# Side-chain substitutions in a nanobody against ribosomal protein bL21

A site that mixes nonpolar β-strand surface with charged side chains and polar loops poses a double problem: a binder must shield the greasy groups from water while giving partners to the polar groups it covers. Here that site belongs to the large ribosomal subunit protein bL21 from Spirochaetota, and the binder is a nanobody.

Target sequence: MYALVEILGKQYKAVEGQTIQVDLINKMEEGSSLEYATVLAVVDENSAKFGTPYIADAKVKVTYVGDKKGDKIRVFKYEKRKGYRRTQGHRQRYSLITIDQIIA

Starting nanobody: EVQLLESGGGEVQPGGSLRLSCAASGFTFDYLFQSWYRQAPGKQREWVSVIIWDGDTKYAESVKGRFTISRDNAKNTLYLQMSSLRAEDTAVYYCARWGIEDGRFLGISWGQGTLVTVKP

Predicted complex (target, then binder):
């Protein structure tokens, strides 16, 4: 069983007990609980329920685990006047949440 | 407005196979889910199968192992391969799509249906 949930305008698969990476959720304390009513679907092995766009009374409860930086992206830069190459690293920031409960 | 047109229905003997298609015409957009439903005479429409945006698929217990949902995004077409057909599979089959654009729900589009008859 999984839920398809909208978080900050993006769609994610939520499976109870899994930790997923989502877009950065600012200013959260580790262990804080969050609840999302923006449940687009609940899909089971033999059944499915779909929202228009959200399923009434469905919720996904999560625990905020922490933030992280994504994979490093290399940006090549050449400085003509100095005659050398350098590489700059850029990293996106994300949040980790654990899916505690799907309420359908 | 997106229009969905089912095809591939017809009469078949028990144990036979059919492949249903659902072609979308007009504007092409992203989707959250694509599903097949069916409705037998005098019964409520029931869910048959779903494919979601990442390609995962699920089936109703009554069709699991016999039906396969698939898609061809380049042709904007949804398929249902039906095999080992039984009399209880006789129904009008409908496709449905949950459209999305830039994170916003655009609505549910339904096809007109295609009749599948499995002779007793």
């Amino acid at each position: 069983m999984y839920a398809l949930v909208e978080i900050l305008g993006k769609q994610y698969k939520a499976v109870e007990g899994q930790t997923i990476q989502v877009d950065l959720i600012n200013k959260m304390e580790e262990g804080s609980s969050l609840e999302y009513a923006t449940v687009l679907a609940v899909v089971d092995e033999n059944s499915a329920k779909f929202g228009t766009p959200y399923i009434a009374d469905a919720k996904v409860k999560v625990t905020y685990v922490g933030d992280k930086k994504g994979d490093k992206i290399r940006v090549f830069k050449y400085e003509k006047r100095k005659g050398y190459r350098r590489t700059q690293g850029h990293r996106q920031r994300y949040s980790l949440i654990t899916i505690d409960q799907i309420i359908a | 407005e997106v229009q969905l047109l089912e095809s591939g229905g017809g009469e078949v003997q028990p144990g036979g196979s059919l492949r249903l298609s659902c072609a979308a015409s007009g504007f092409t957009f992203d989707y959250l889910f694509q599903s097949w439903y069916r409705q037998a005479p005098g019964k409520q429409r029931e869910w048959v199968s779903v494919i979601i945006w990442d390609g995962d698929t699920k089936y109703a217990e009554s069709v699991k192992g016999r039906f396969t949902i698939s898609r061809d995004n380049a042709k904007n077409t949804l398929y249902l391969q039906m095999s080992s057909l039984r009399a209880e599979d006789t129904a009008v089959y409908y496709c449905a799509r949950w459209g999305i654009e830039d994170g916003r729900f655009l609505g549910i589009s339904w096809g007109q249906g295609t009749l599948v008859t499995v002779k007793p």

Numbering runs sequentially along each chain and follows no antibody scheme. All structures and outcomes are computed rather than measured, with each effect judged by comparing predicted interfaces.

At the start, the nanobody's F33, V50 and W98 gather around target F50, while F105 and I108 in CDR3 rest on target P53 and T52, respectively. In CDR2, D54 and D56 form salt bridges with target K13, and K58 joins the framework's K64 in pairing with target E45. Each variant is made from, and compared with, the best design so far, called the incumbent. Substitutions are always in the nanobody.

1. I52Q, D56Y and F105L together give a much poorer predicted binder. In the incumbent, I52 lies against target Y2 and L4, D56 bonds to target Y2 and K13, and F105 meets target P53. The variant cannot be placed reliably, so its contacts are unknown, though giving up both a nonpolar side chain and a charge in CDR2 is plausibly costly.

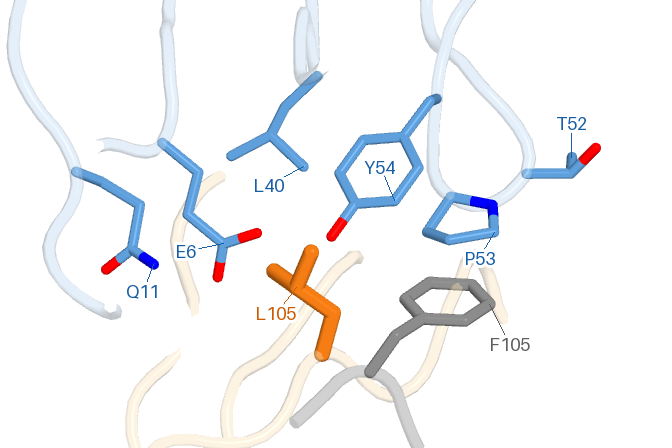
F105L is shown with the old side chain in gray, the new one in orange, and target residues including L40, T52 and P53 in blue. These views use one predicted model apiece and draw its polar contacts as dashes; a bond that most other predictions lack is treated as absent in the text.

2. W53V is computed to be unfavorable. W53 only grazes target L4 and Q11, yet with valine the complex has no dependable arrangement. Such light contacts explain little, although the large ring may help shape CDR2.

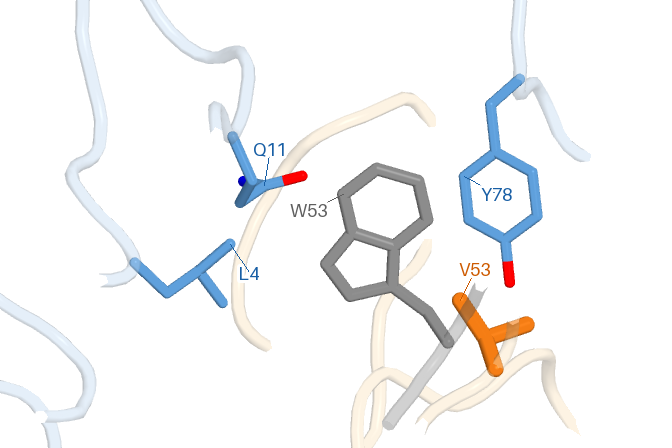
W53V is shown with target L4, Q11 and Y78.

3. D56A with F105K comes out far behind in the prediction. Alanine cannot make the hydrogen bond to target Y2 or the salt bridge to target K13, and lysine puts a charge where a ring met target P53. Either could contribute, but the variant's placement is uncertain.

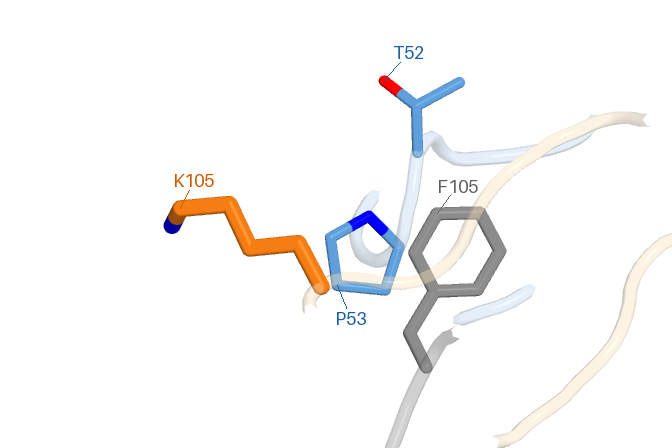
F105K is laid onto the earlier design's pose beside target T52 and P53.

4. With F29Y, Q34M and F105P, the modelled interface improves. Positions 29 and 34 make no consistent target contact before or after, whereas P105 keeps target P53 and adds target L40. Proline's compact ring may fit this nonpolar patch while stiffening CDR3, though its effect is not isolated. All three substitutions pass into the new incumbent.

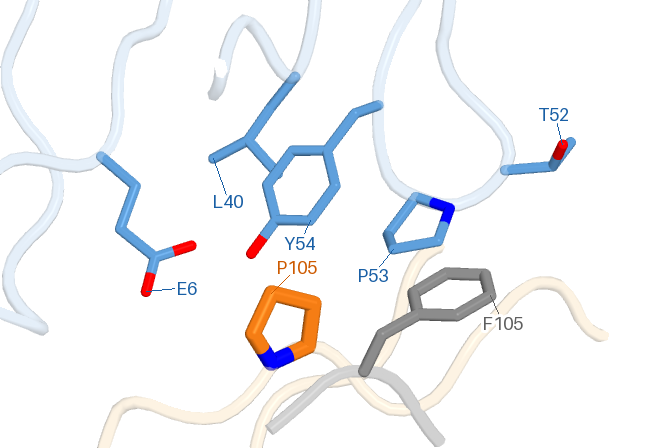
F105P is shown among target E6, L40, T52, P53 and Y54.

5. K58R, Y59L and G103D are predicted to destabilize the complex. R58 stays against target V43 and E45 but trades the salt bridge for a hydrogen bond to the backbone of target D44, so keeping a charge need not keep an ion pair. Position 59 remains peripheral, D103 adds contact with target K10, and P105 loses target P53.

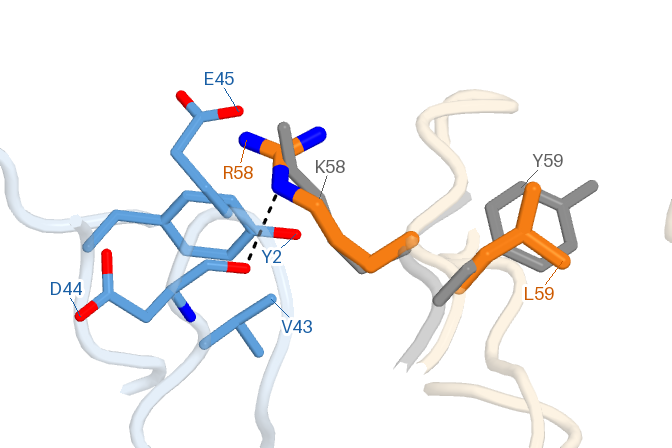
K58R and Y59L are shown with target V43, D44 and E45.

6. The variant carrying L32K and Y59N is a poorer predicted binder. L32 touches target Q11 and L40, but lysine keeps only the former, and position 59 stays marginal. Farther away, E61 loses its hydrogen bond to target N46, and W98 leaves target F50 and G51 for target L40 as I108 reaches target F50. This rearrangement may matter more than the local loss.

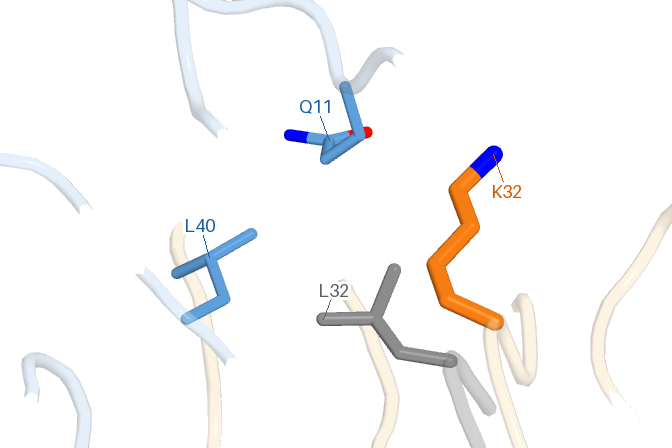
L32K is shown beside target Q11 and L40.

7. D54Q alone is computed to be strongly unfavorable. D54 forms a salt bridge with target K13, and the variant yields no trustworthy binding geometry. Glutamine is polar but neutral and longer, which suggests that this spot needs the charge or short reach of aspartate.

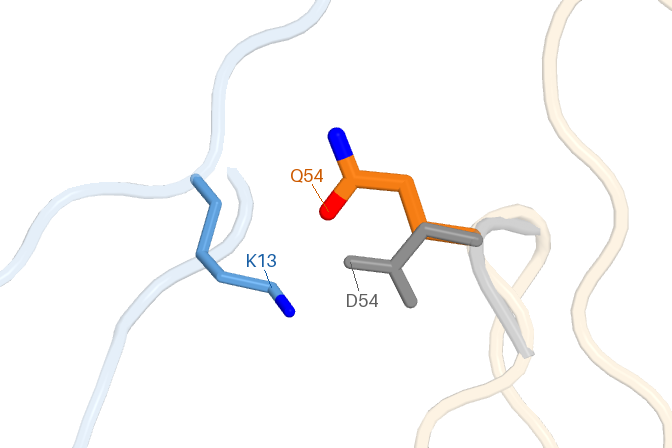
D54Q is laid onto the earlier design's pose next to target K13.

8. Under W53Y, K58F and Y59P, the modelled interface deteriorates sharply. The incumbent's W53 lies against target L4, Q11 and Y12, and K58 pairs with target E45. The new contacts cannot be assigned with confidence. A smaller ring, a missing charge and a backbone distorted by proline are all possible causes.

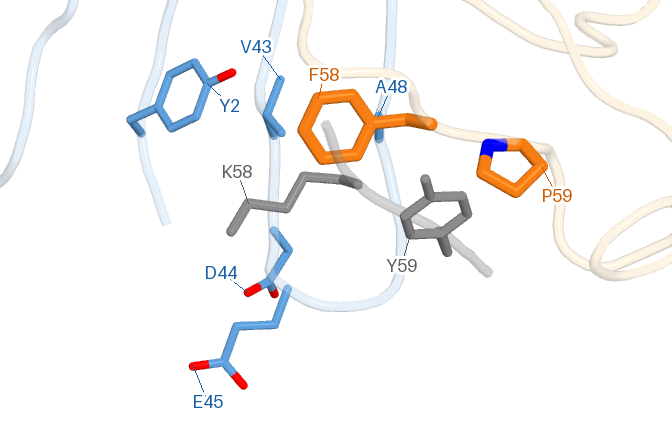
K58F and Y59P are shown with target V43, E45 and A48.

9. G103E plus P105L makes a far poorer predicted binder. E103 touches target K10 but lacks glycine's backbone hydrogen bond to target Q11, while L105 holds target P53 and lets go of target L40. One new contact apparently fails to repay these losses.

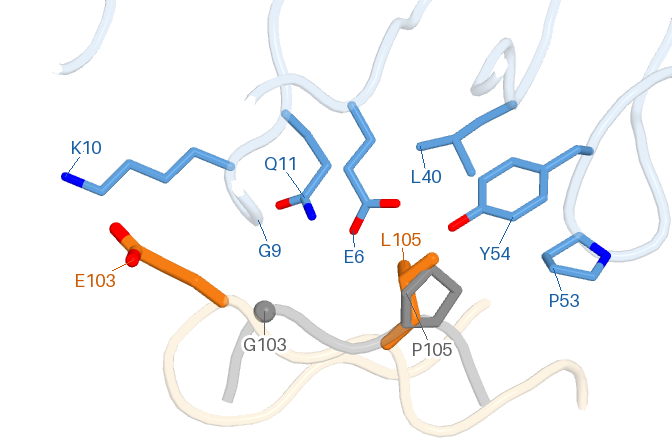
P105L and G103E are shown near target K10, Q11, L40 and P53.

10. W98Y and I108P come out ahead in the prediction, and both are carried forward. Y98 still meets target F50, and P108 still meets target T52. P105 gains target E6, but the hydrogen bonds from position 98 to target G51 and from G103 to target Q11 disappear. The contacts do not readily explain the gain; a second proline may help hold CDR3 in shape.

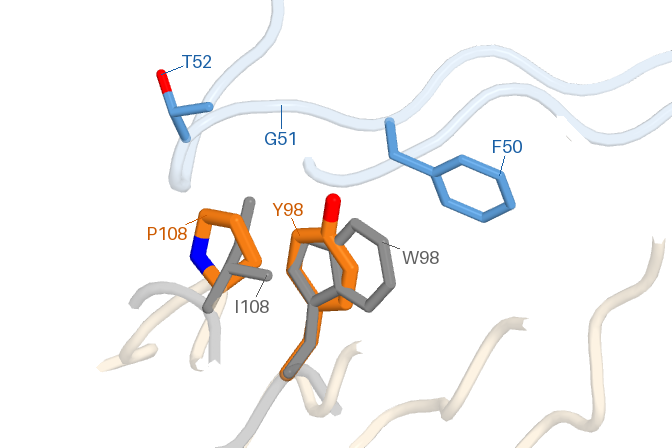
W98Y and I108P are shown with target F50, G51 and T52.

11. M34Q, I52F and D56G are predicted to destabilize the complex greatly. Position 34 remains out of steady contact, position 52 shifts from target L4 to target Y2 and V43, and G56 forfeits the hydrogen bond to target Y2. F33, W47 and W53 each lose a contact too, suggesting a broadly disturbed fit.

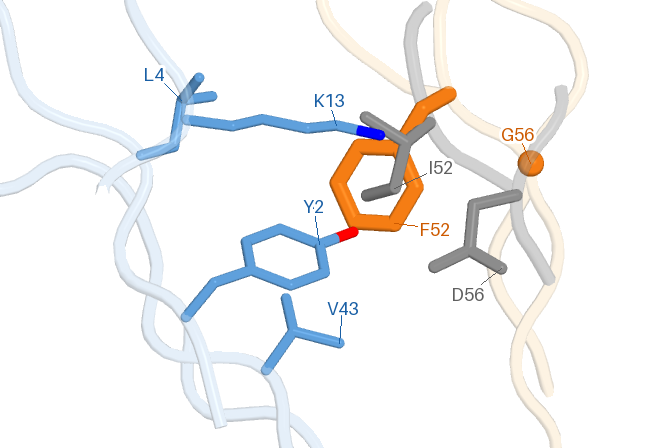
I52F and D56G are shown among target Y2, L4, K13 and V43.

12. S35Y with V50F is computed to be unfavorable. Both new rings lie against target F50, and the one at nanobody position 50 also reaches target Y2 and V43. Y98 gains contacts as well, but F33 loses target A41, Y37 loses target F50, and K58 loses its packing against target E45. The added bulk seems to displace neighbors that already fit.

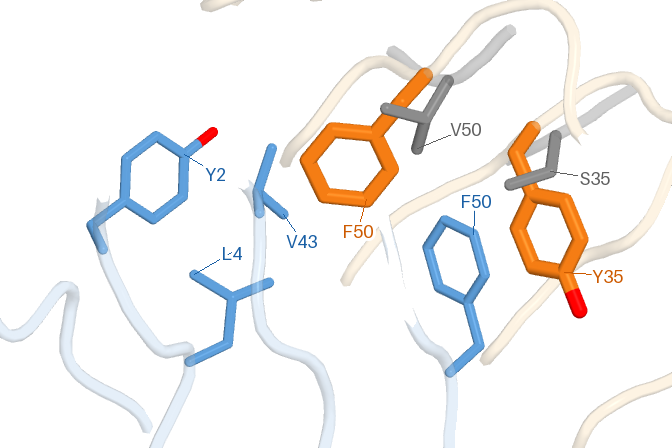
V50F and S35Y are shown with target Y2, L4, V43 and F50.

13. G103K leaves the prediction essentially unchanged, and the incumbent stays. Glycine now only skims target E6, G9 and Q11, and lysine skims the first two, so its charge appears to find no useful partner.

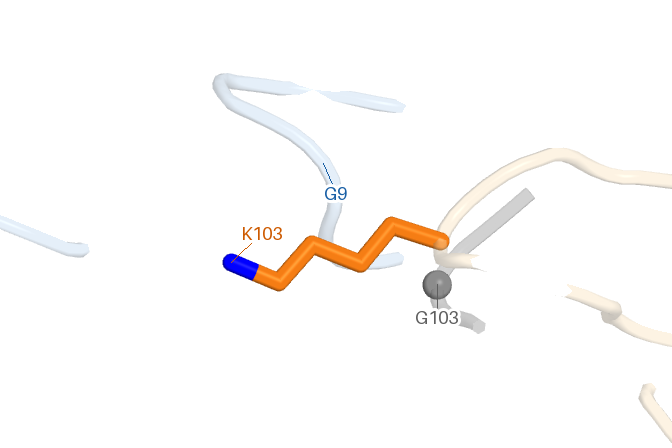
G103K is shown beside target G9.

14. K58A and P105F come out behind in the prediction. Alanine gives up the salt bridge to target E45 and scarcely reaches target V43. F105 retains target L40 and P53 but drops target E6 and Y54, and D56 loses its hydrogen bond to target Y2. The cost cannot be divided between the two substitutions.

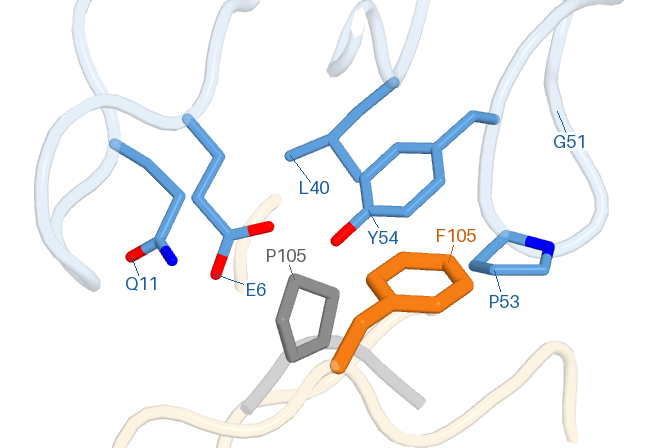
P105F is shown among target E6, L40, P53 and Y54.

15. G103Y is computed to be about neutral and is not kept. Like lysine, tyrosine merely brushes target E6 and G9. Two such different side chains having so little effect suggests that position 103 faces mostly solvent in this incumbent.

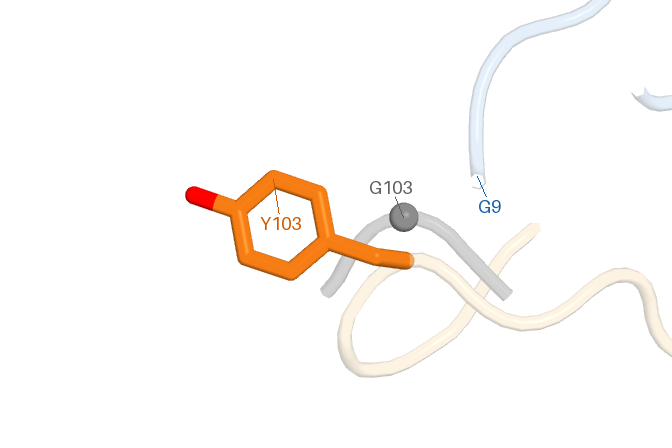
G103Y is shown beside target G9.

16. K58L yields a poorer predicted binder. Leucine preserves the packing against target V43 and E45 but cannot form the salt bridge. This single substitution points to the ion pair as the valuable part, consistent with the arginine and alanine variants, which also lose it.

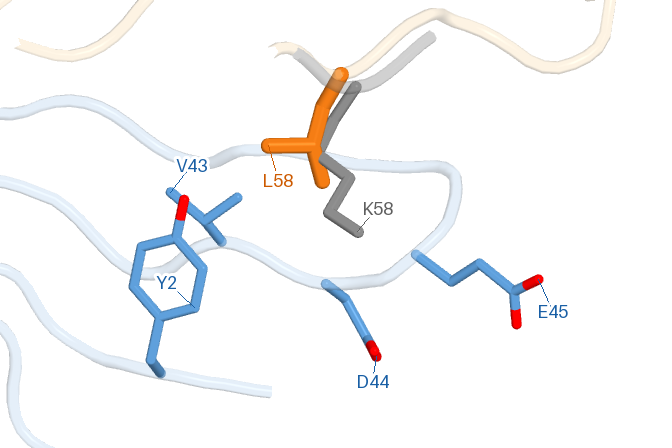
K58L is shown with target Y2, V43, D44 and E45.

17. When P105F and P108I restore two starting residues, the modelled interface deteriorates greatly. Where P105 touches target E6, L40, P53 and Y54, phenylalanine keeps only target P53. I108 still meets target T52, but Y37 loses target F50. Removing both prolines may loosen CDR3.

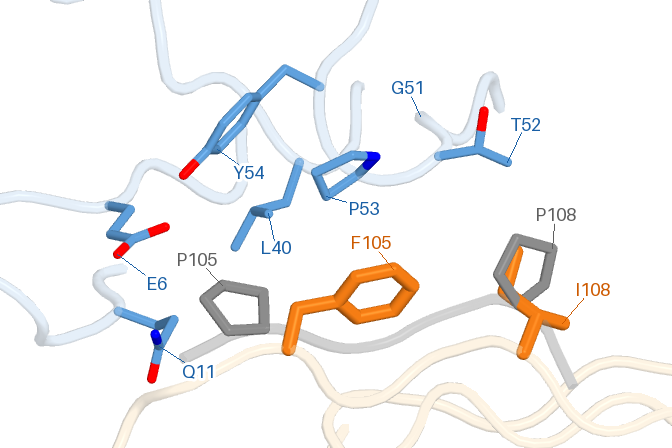
P105F and P108I are shown near target L40, T52, P53 and Y54.

18. Y29F, F33Y and P105F come out about level in the prediction, so the incumbent stands. Position 29 still has no steady contact. Y33 keeps target L4 and F50 but loses target L40 and A41, while F105 meets target L40, T52 and P53. L32 leaves target Q11, but the backbone of Y31 bonds to it, and I52 and W53 reach target K13. These gains may offset the losses, and proline at 105 is evidently not indispensable.

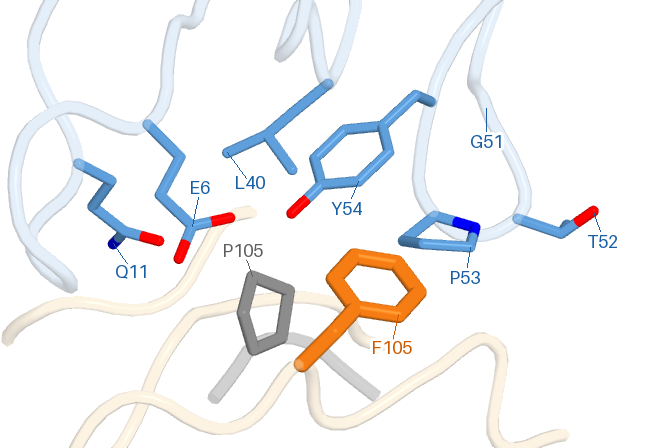
P105F is shown with target L40, T52, P53 and Y54.

19. G107Q is predicted to stabilize the complex and joins the incumbent. Like glycine, glutamine only brushes target T52 and P53. Elsewhere, the backbone of Y31 bonds to target Q11, S35 meets target F50 and I52 meets target K13, while L32 loses target Q11 and P105 loses target E6 and L40. The benefit looks indirect, perhaps arising from a less flexible loop.

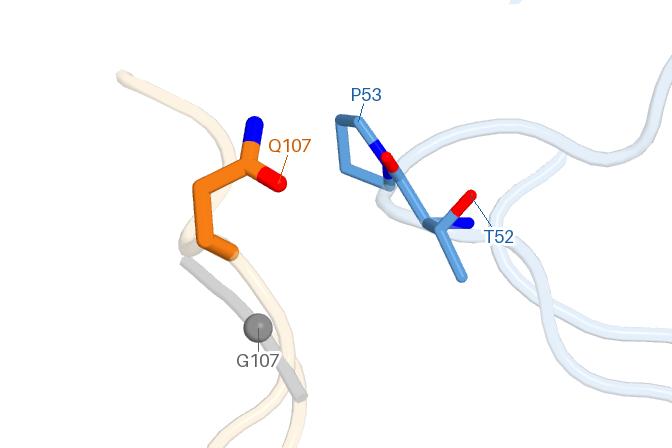
G107Q is shown beside target T52 and P53.

The overall best design carries F29Y, Q34M, W98Y, F105P, G107Q and I108P. It is a far better predicted binder than the start, and its interface is modelled with confidence.

Final nanobody: EVQLLESGGGEVQPGGSLRLSCAASGFTYDYLFMSWYRQAPGKQREWVSVIIWDGDTKYAESVKGRFTISRDNAKNTLYLQMSSLRAEDTAVYYCARYGIEDGRPLQPSWGQGTLVTVKP

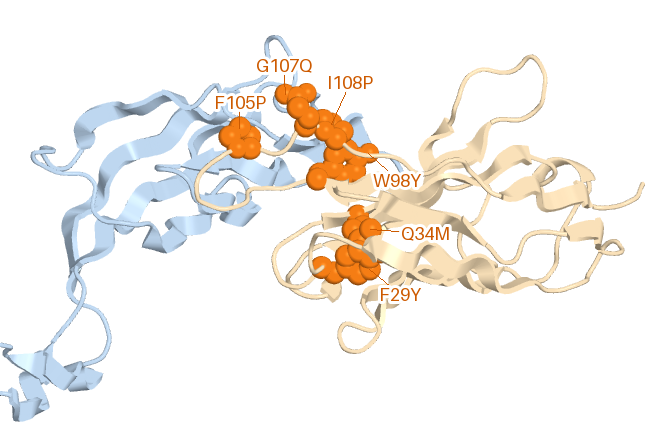
The whole final complex is shown with the target in pale blue, the nanobody in pale orange, and side chains that differ from the start as orange spheres.

The predictions favor a nonpolar center flanked by matched charges. The nanobody's F33, W47, V50 and Y98 surround target F50 alongside the small S35, while I52 and a large aromatic at 53 cover target L4. Aspartates at 54 and 56 answer target K13, and lysines at 58 and 64 answer target E45. Single substitutions support W53, D54 and K58 most directly; the rest of this pattern rests on contacts or combined changes.

In CDR3, where I100 lies along target G9 to Q11, the predictions favor glutamine over glycine at 107 and, less certainly, prolines at 105 and 108 against target P53 and T52. Position 103 accepts lysine or tyrosine without gain, while acidic residues there appear only in unfavorable combinations. The changes to avoid are those that break the CDR2 salt bridges, shrink W53, or crowd target F50 with rings at both 35 and 50.